# Side-chain swaps in a minibinder against 2,3,4,5-tetrahydropyridine-2,6-dicarboxylate N-acetyltransferase

This site on 2,3,4,5-tetrahydropyridine-2,6-dicarboxylate N-acetyltransferase posed a mixed chemical problem: its aromatic rings and methionines lay among histidines, serines and backbone groups, which are costly to bury without hydrogen-bond partners.

Target sequence: MAQERFSNWQPPVFDERGMTKWMWMCQHRQNLKLGPLCDIGAFTYINAKEGVEIGERAQIGSHCSIYSVSTIDEKKGRVVIGKNARVGSHSVIMPGVSIGENAVVGAMSFVNADIPAGSVAVGCPARVIKKN

Starting 94-residue binder: GDEEVRRFLRAFRRMVDLMERVEKEQGPEAAFRVSRSVMNSPEFQREFGGLSAEDMYNLDVAAQQVKRDNPGKSRAELRELILEAMEREFERRR

Predicted complex (target, then binder):
């Protein structure tokens, strides 16, 4: 069972610059909310200036970029990744996006719009290709 | 094919090594900026083109399993274990 797999899960410990031993990092980590048993892959970058929430048992792949602020277009907005959601490696989540509970974002996706609960989305920009 | 995945894994290891050096000298924010610059480069993107989404998923699953199986390891130990697991996953799929 998933809970047994994470039976010794503990919240991440950040160094003074926001880096974890798991080789992912978060800027403005005081605004990061993590549910229990979530798993964040190595080399993932999170900017939580405007808030980032990652739900219980969510799985974020390696080298993802989760932005609550974007300097390119100056967009800002809290990002919410729901319980049991999965975000494939090398994906980009843009400010203000909500990824619903049990949703799946495929690898190498650029997500600039909300992804409904239980759906599967892929691509750049990500498009829903399957709903549960 | 297989040769493209092998080249990707070597390039990925070099990127991870670079990140570690930049982090020590300039901090983790700089290291993460460098990694994104490298991963978005035309050279690295050509290596990406040799991998299917399934390949990427399976390599990532292998890397994440190392984290779950080795909670007491240091960051340096995890780094090497993760790179080795990704290489082993590639070898298994030949």

All structures and outcomes here were computed predictions, and binding was never measured. Each mutant was made from the incumbent, the best design at that point. Residues belong to the binder unless marked as the target's.

## 1. F8→Y

With F8→Y, the binder's predicted engagement with the target was enhanced. F8, in helix 1, had made no persistent contact, whereas tyrosine grazed target S62 and H90, polar neighbors that may suit its hydroxyl. Elsewhere, F44 gained packing against target H90 and E29 a salt bridge to target R17, so the benefit may have been indirect. This mutant became the incumbent.

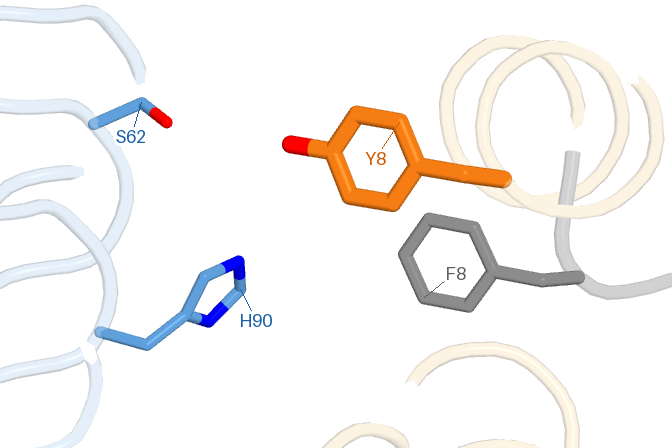
F8→Y near target S62 and H90, with the old side chain gray, the new one orange and target residues blue. Throughout, dashed lines are the polar contacts of just the one model drawn; the text goes by what most predictions agree on, which may be fewer bonds.

## 2. K67→Y

Adding K67→Y was predicted to make binding far weaker. In helix 4, K67 had rested against target W22, formed a salt bridge with target D39 and hydrogen-bonded to the target I40 backbone. The mutant could not be placed reliably, perhaps because tyrosine lacks the charge, and was discarded.

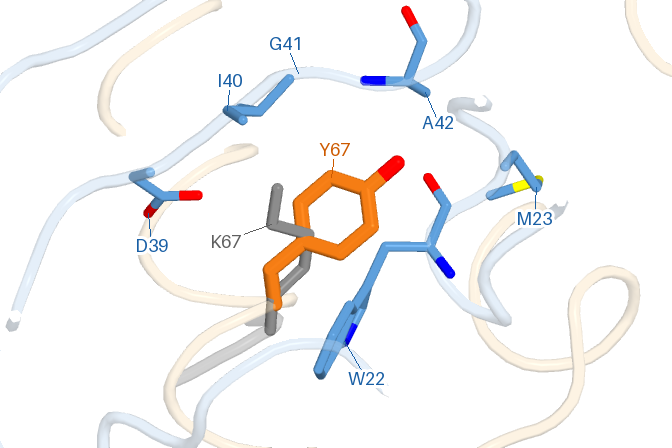
K67→Y overlaid on the earlier pose, near target W22, D39 and I40.

## 3. R36→A and Q64→F

Engineered into the incumbent, R36→A and Q64→F greatly tightened predicted binding. In helix 2, alanine gave up arginine's hydrogen bonds to target S65 and the target backbone at F43 and C64, only brushing target S65 and Y67. In helix 4, F64 lay against target D39, as glutamine had. These contacts did not explain the gain, and neither swap could be credited alone. Both were carried forward.

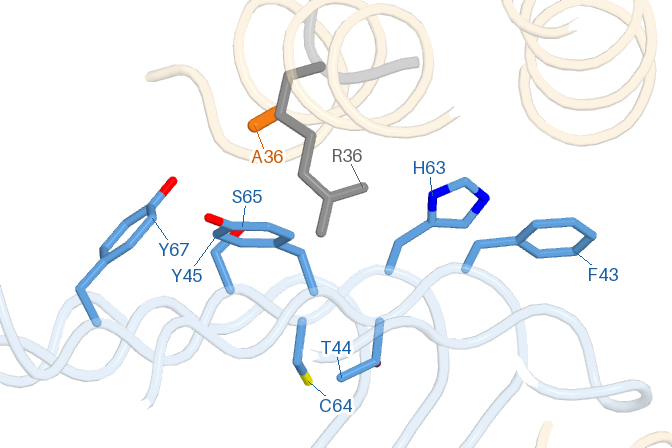
R36→A near target F43, C64, S65 and Y67.

## 4. Y8→I and R75→E

Y8→I and R75→E left a far weaker predicted binder, with no dependable placement. Y8 had packed against and hydrogen-bonded to target H90, while R75, in helix 5, lay along target K21 and M23. Losing the ring and hydroxyl, reversing the charge, or both could have been responsible. Neither swap was kept.

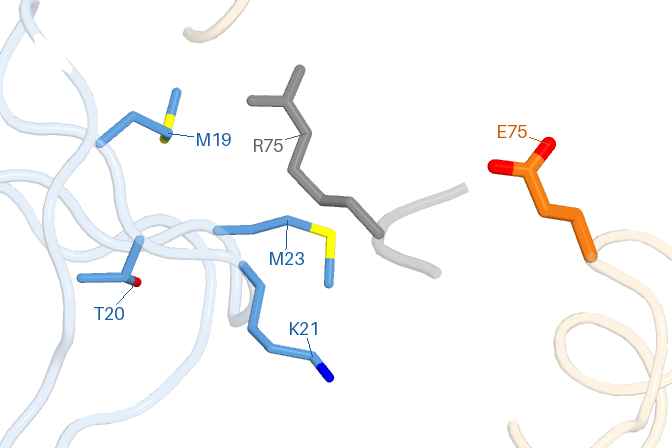
R75→E overlaid on the earlier pose, near target K21 and M23.

## 5. M39→F and A53→L

Under M39→F and A53→L, the modelled interface became neither appreciably stronger nor weaker. F39, in helix 2, retained packing against target H63 and H90 but lost its backbone hydrogen bond to the latter, and N40 lost its bonds to their backbones. In helix 4, leucine reached target G106, where alanine had made no lasting contact. The incumbent stood.

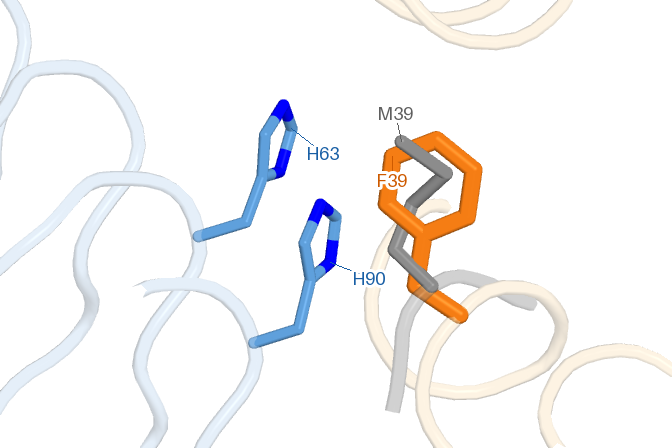
M39→F in the double mutant, near target H63 and H90.

## 6. M39→F

For binding to the target, M39→F alone was predicted to be unfavorable. The ring again met target H63 and H90, and the same hydrogen bonds from positions 39 and 40 disappeared. Comparison with mutant 5 suggested that L53 had offset this cost. The swap was set aside.

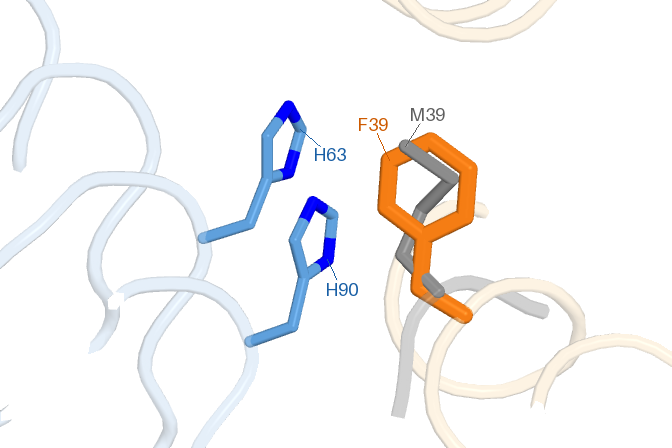
M39→F alone, near target H63 and H90.

## 7. Y57→I, D60→R and K67→A

When the binder took on Y57→I, D60→R and K67→A, its predicted engagement was severely impaired. Along helix 4, Y57 had touched target R86, D60 had hydrogen-bonded to target S89, and K67 had engaged target W22 and I40. No credible complex emerged, and the swaps' separate effects were unresolved. All were dropped.

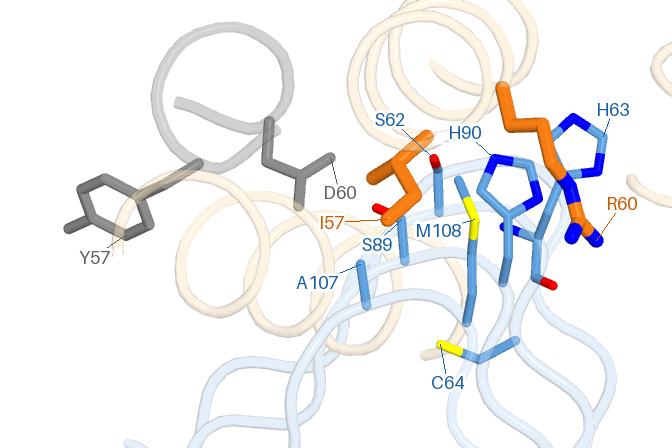
D60→R and Y57→I overlaid on the earlier pose, near target S62, S89, H90 and M108.

## 8. F44→L

Adding F44→L was expected to make binding much weaker. The helix 3 ring had covered target H90 and M108. Leucine is also hydrophobic, but its smaller, branched shape probably could not replace a flat aromatic face. The mutant's placement was uncertain, and F44 stayed.

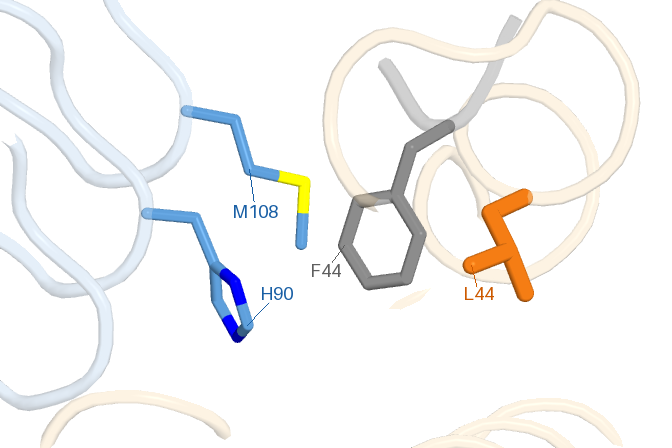
F44→L overlaid on the earlier pose, near target H90 and M108.

## 9. M19→D, N40→M and M56→R

Built into the incumbent, M19→D, N40→M and M56→R sharply loosened predicted binding. M19 (helix 1) had touched target F43, and M56 (helix 4) target A107 and M108. N40 (helix 2) had hydrogen-bonded to target S65 and the target backbone at H63 and H90. Charges at nonpolar contacts or loss of the amide might explain why no reliable arrangement appeared. The incumbent remained.

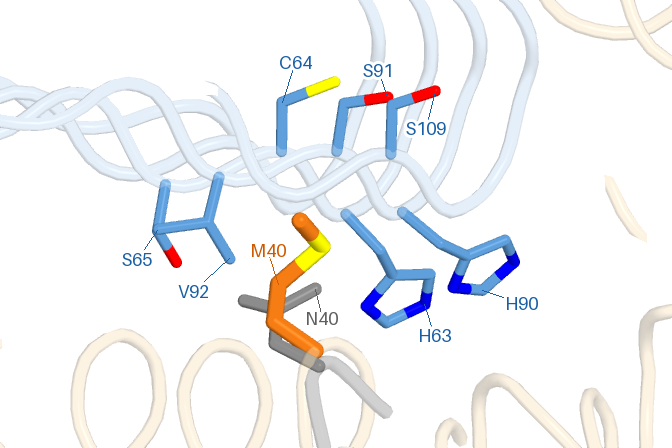
N40→M overlaid on the earlier pose, near target H63, S65 and H90.

## 10. A36→R, M39→F and A53→L

A36→R, M39→F and A53→L produced a stronger predicted binder. Where alanine had scarcely reached, R36 hydrogen-bonded to target H63 and S65 and the target backbone at F43 and C64. F39 kept the packing against target H63 and the backbone bond to target H90, while L53 met target G106 and V122.

Only R36 distinguished this design from mutant 5, so arginine apparently helped in this background, even though its removal had been part of an earlier gain. All three swaps were carried forward.

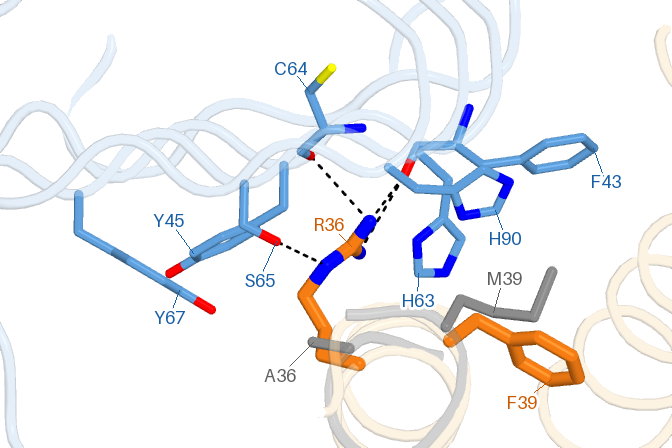
A36→R and M39→F near target F43, H63, C64, S65 and H90.

## 11. S35→Y and N40→F

Under S35→Y and N40→F, the computed interface became far weaker. Both helix 2 residues had hydrogen-bonded to target H63, and N40 also to target S65 and H90. Bulky rings may have crowded this polar cluster, although the mutant's position was too uncertain to tell. Neither swap was retained.

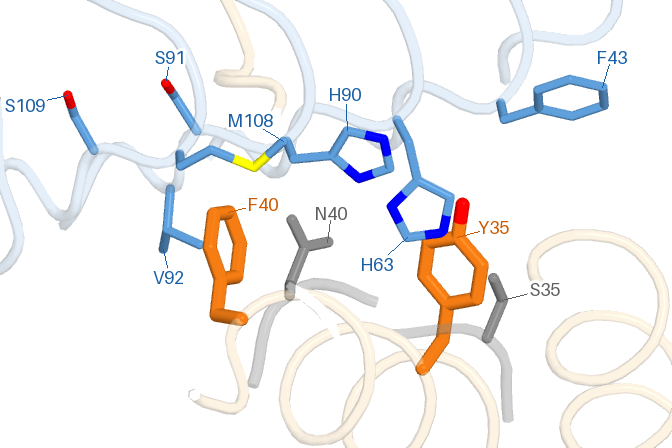
N40→F and S35→Y overlaid on the earlier pose, near target H63, H90 and V92.

## 12. F44→Q and R68→F

Against this target, F44→Q with R68→F was predicted to be highly unfavorable. The pair removed the ring lying on target H90 and M108 and a helix 4 salt bridge to target D39, leaving no trustworthy complex. Given mutant 8, losing F44 might have sufficed. The incumbent was unchanged.

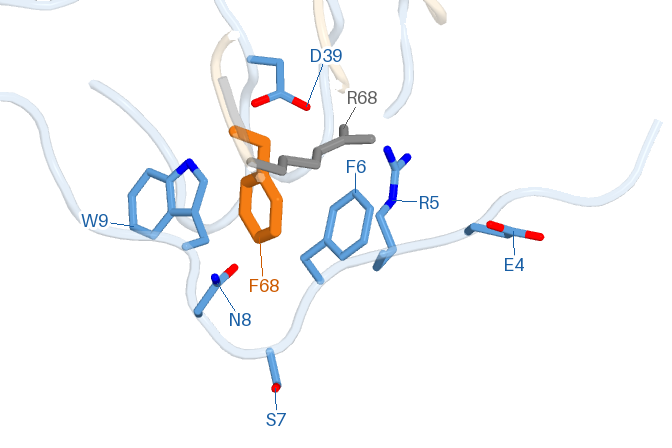
R68→F overlaid on the earlier pose, near target R5, F6 and D39.

## 13. M15→R and R68→M

With M15→R and R68→M, predicted engagement was greatly impaired, and no convincing binding mode emerged. M15, in helix 1, had nestled against target F43 and H63, where a charge may be hard to bury. Methionine at 68 could not preserve the salt bridge to target D39. Either swap could have mattered, and both were rejected.

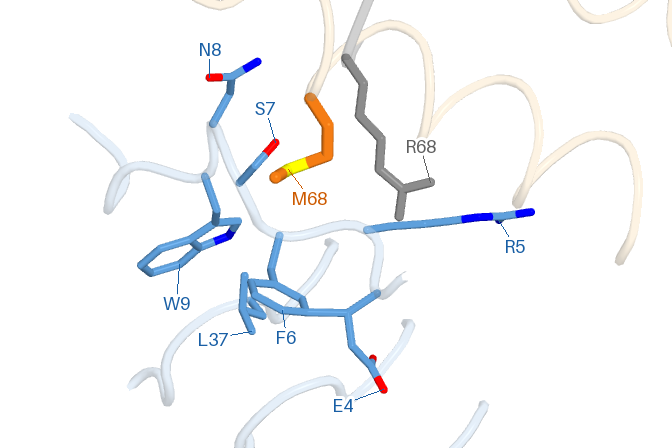
R68→M near target E4, R5, F6 and N8.

## 14. K67→M

Adding K67→M made modelled binding far weaker. Methionine still touched target W22 and reached target G41, but lacked lysine's salt bridge to target D39 and hydrogen bond to the target I40 backbone. Together with the tyrosine result, this suggested that packing could not substitute for the charged amine. K67 stayed.

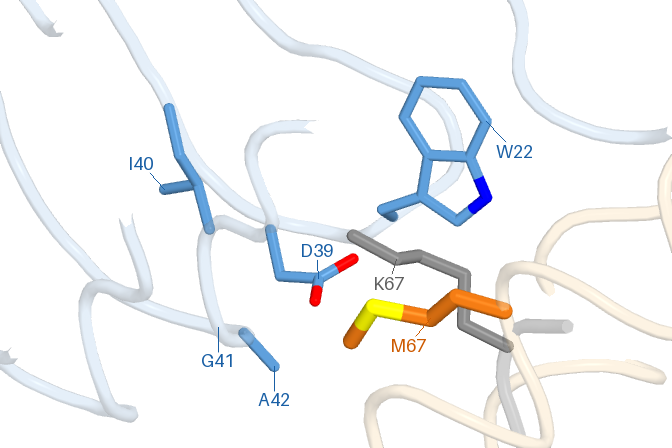
K67→M near target W22, D39, I40 and G41.

## 15. S35→G

Introduced into the incumbent, S35→G greatly loosened predicted binding. Serine's packing and hydrogen bond with target H63 vanished, and R36 lost its bond to the target F43 backbone. Glycine's flexibility may also have unsettled helix 2. Serine was retained.

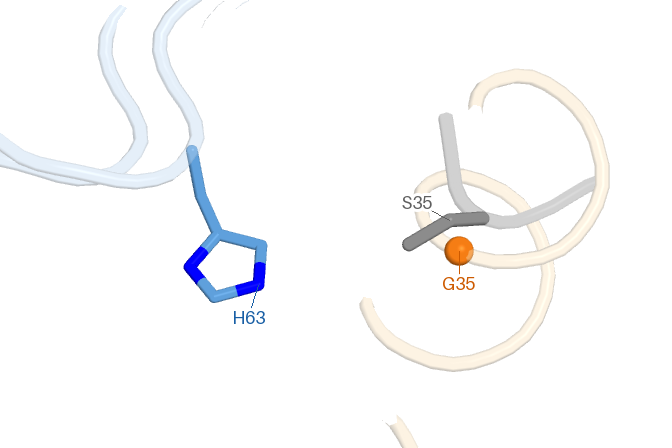
S35→G beside target H63.

## 16. P28→A, Q65→L and R75→D

P28→A, Q65→L and R75→D left a much weaker predicted binder that could not be positioned reliably. P28 (helix 2) had leaned on target R17 and M25, while Q65 (helix 4) had no stable contact. R75 had formed a salt bridge with target D15, which aspartate might repel, although that swap was not isolated. None was kept.

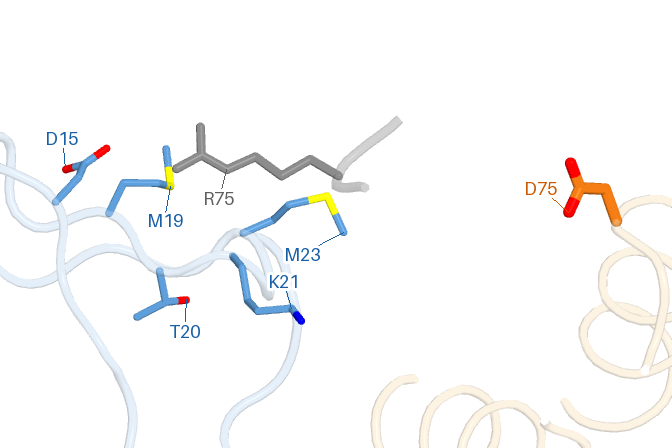
R75→D overlaid on the earlier pose, near target D15, K21 and M23.

## What the predictions favored

The best design was mutant 10, which carried F8→Y, M39→F, A53→L and Q64→F, with R36 restored. Its interface was confidently modelled, and its predicted binding far exceeded that of the start.

Final sequence: GDEEVRRYLRAFRRMVDLMERVEKEQGPEAAFRVSRSVFNSPEFQREFGGLSLEDMYNLDVAAFQVKRDNPGKSRAELRELILEAMEREFERRR

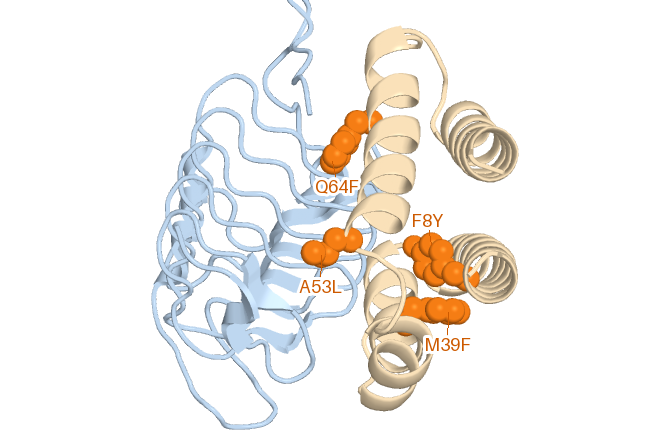
The final complex, with the target pale blue, the binder pale orange and side chains differing from the start as orange spheres.

The predictions favored a hydrogen-bonding center surrounded by hydrophobic packing. Small, polar S35, long R36 and the N40 amide served the region of target H63, S65 and H90. Aromatic Y8 and F44 covered target H90 and M108, and L53 appeared to help near target G106 and V122. Nonpolar F12, M15, V16, M19 and F32 enclosed target F43, although none was varied alone. Positive K67 and R68 paired with target D39, and R75 with target D15. The contribution of F64 was never isolated, and F39 alone was unfavorable.

Single swaps argued most clearly against neutralizing K67, replacing the F44 ring with leucine, or reducing S35 to glycine. Combined swaps argued more tentatively against charges beside target F43, bulky nonpolar residues at 40 and acidic residues at 75.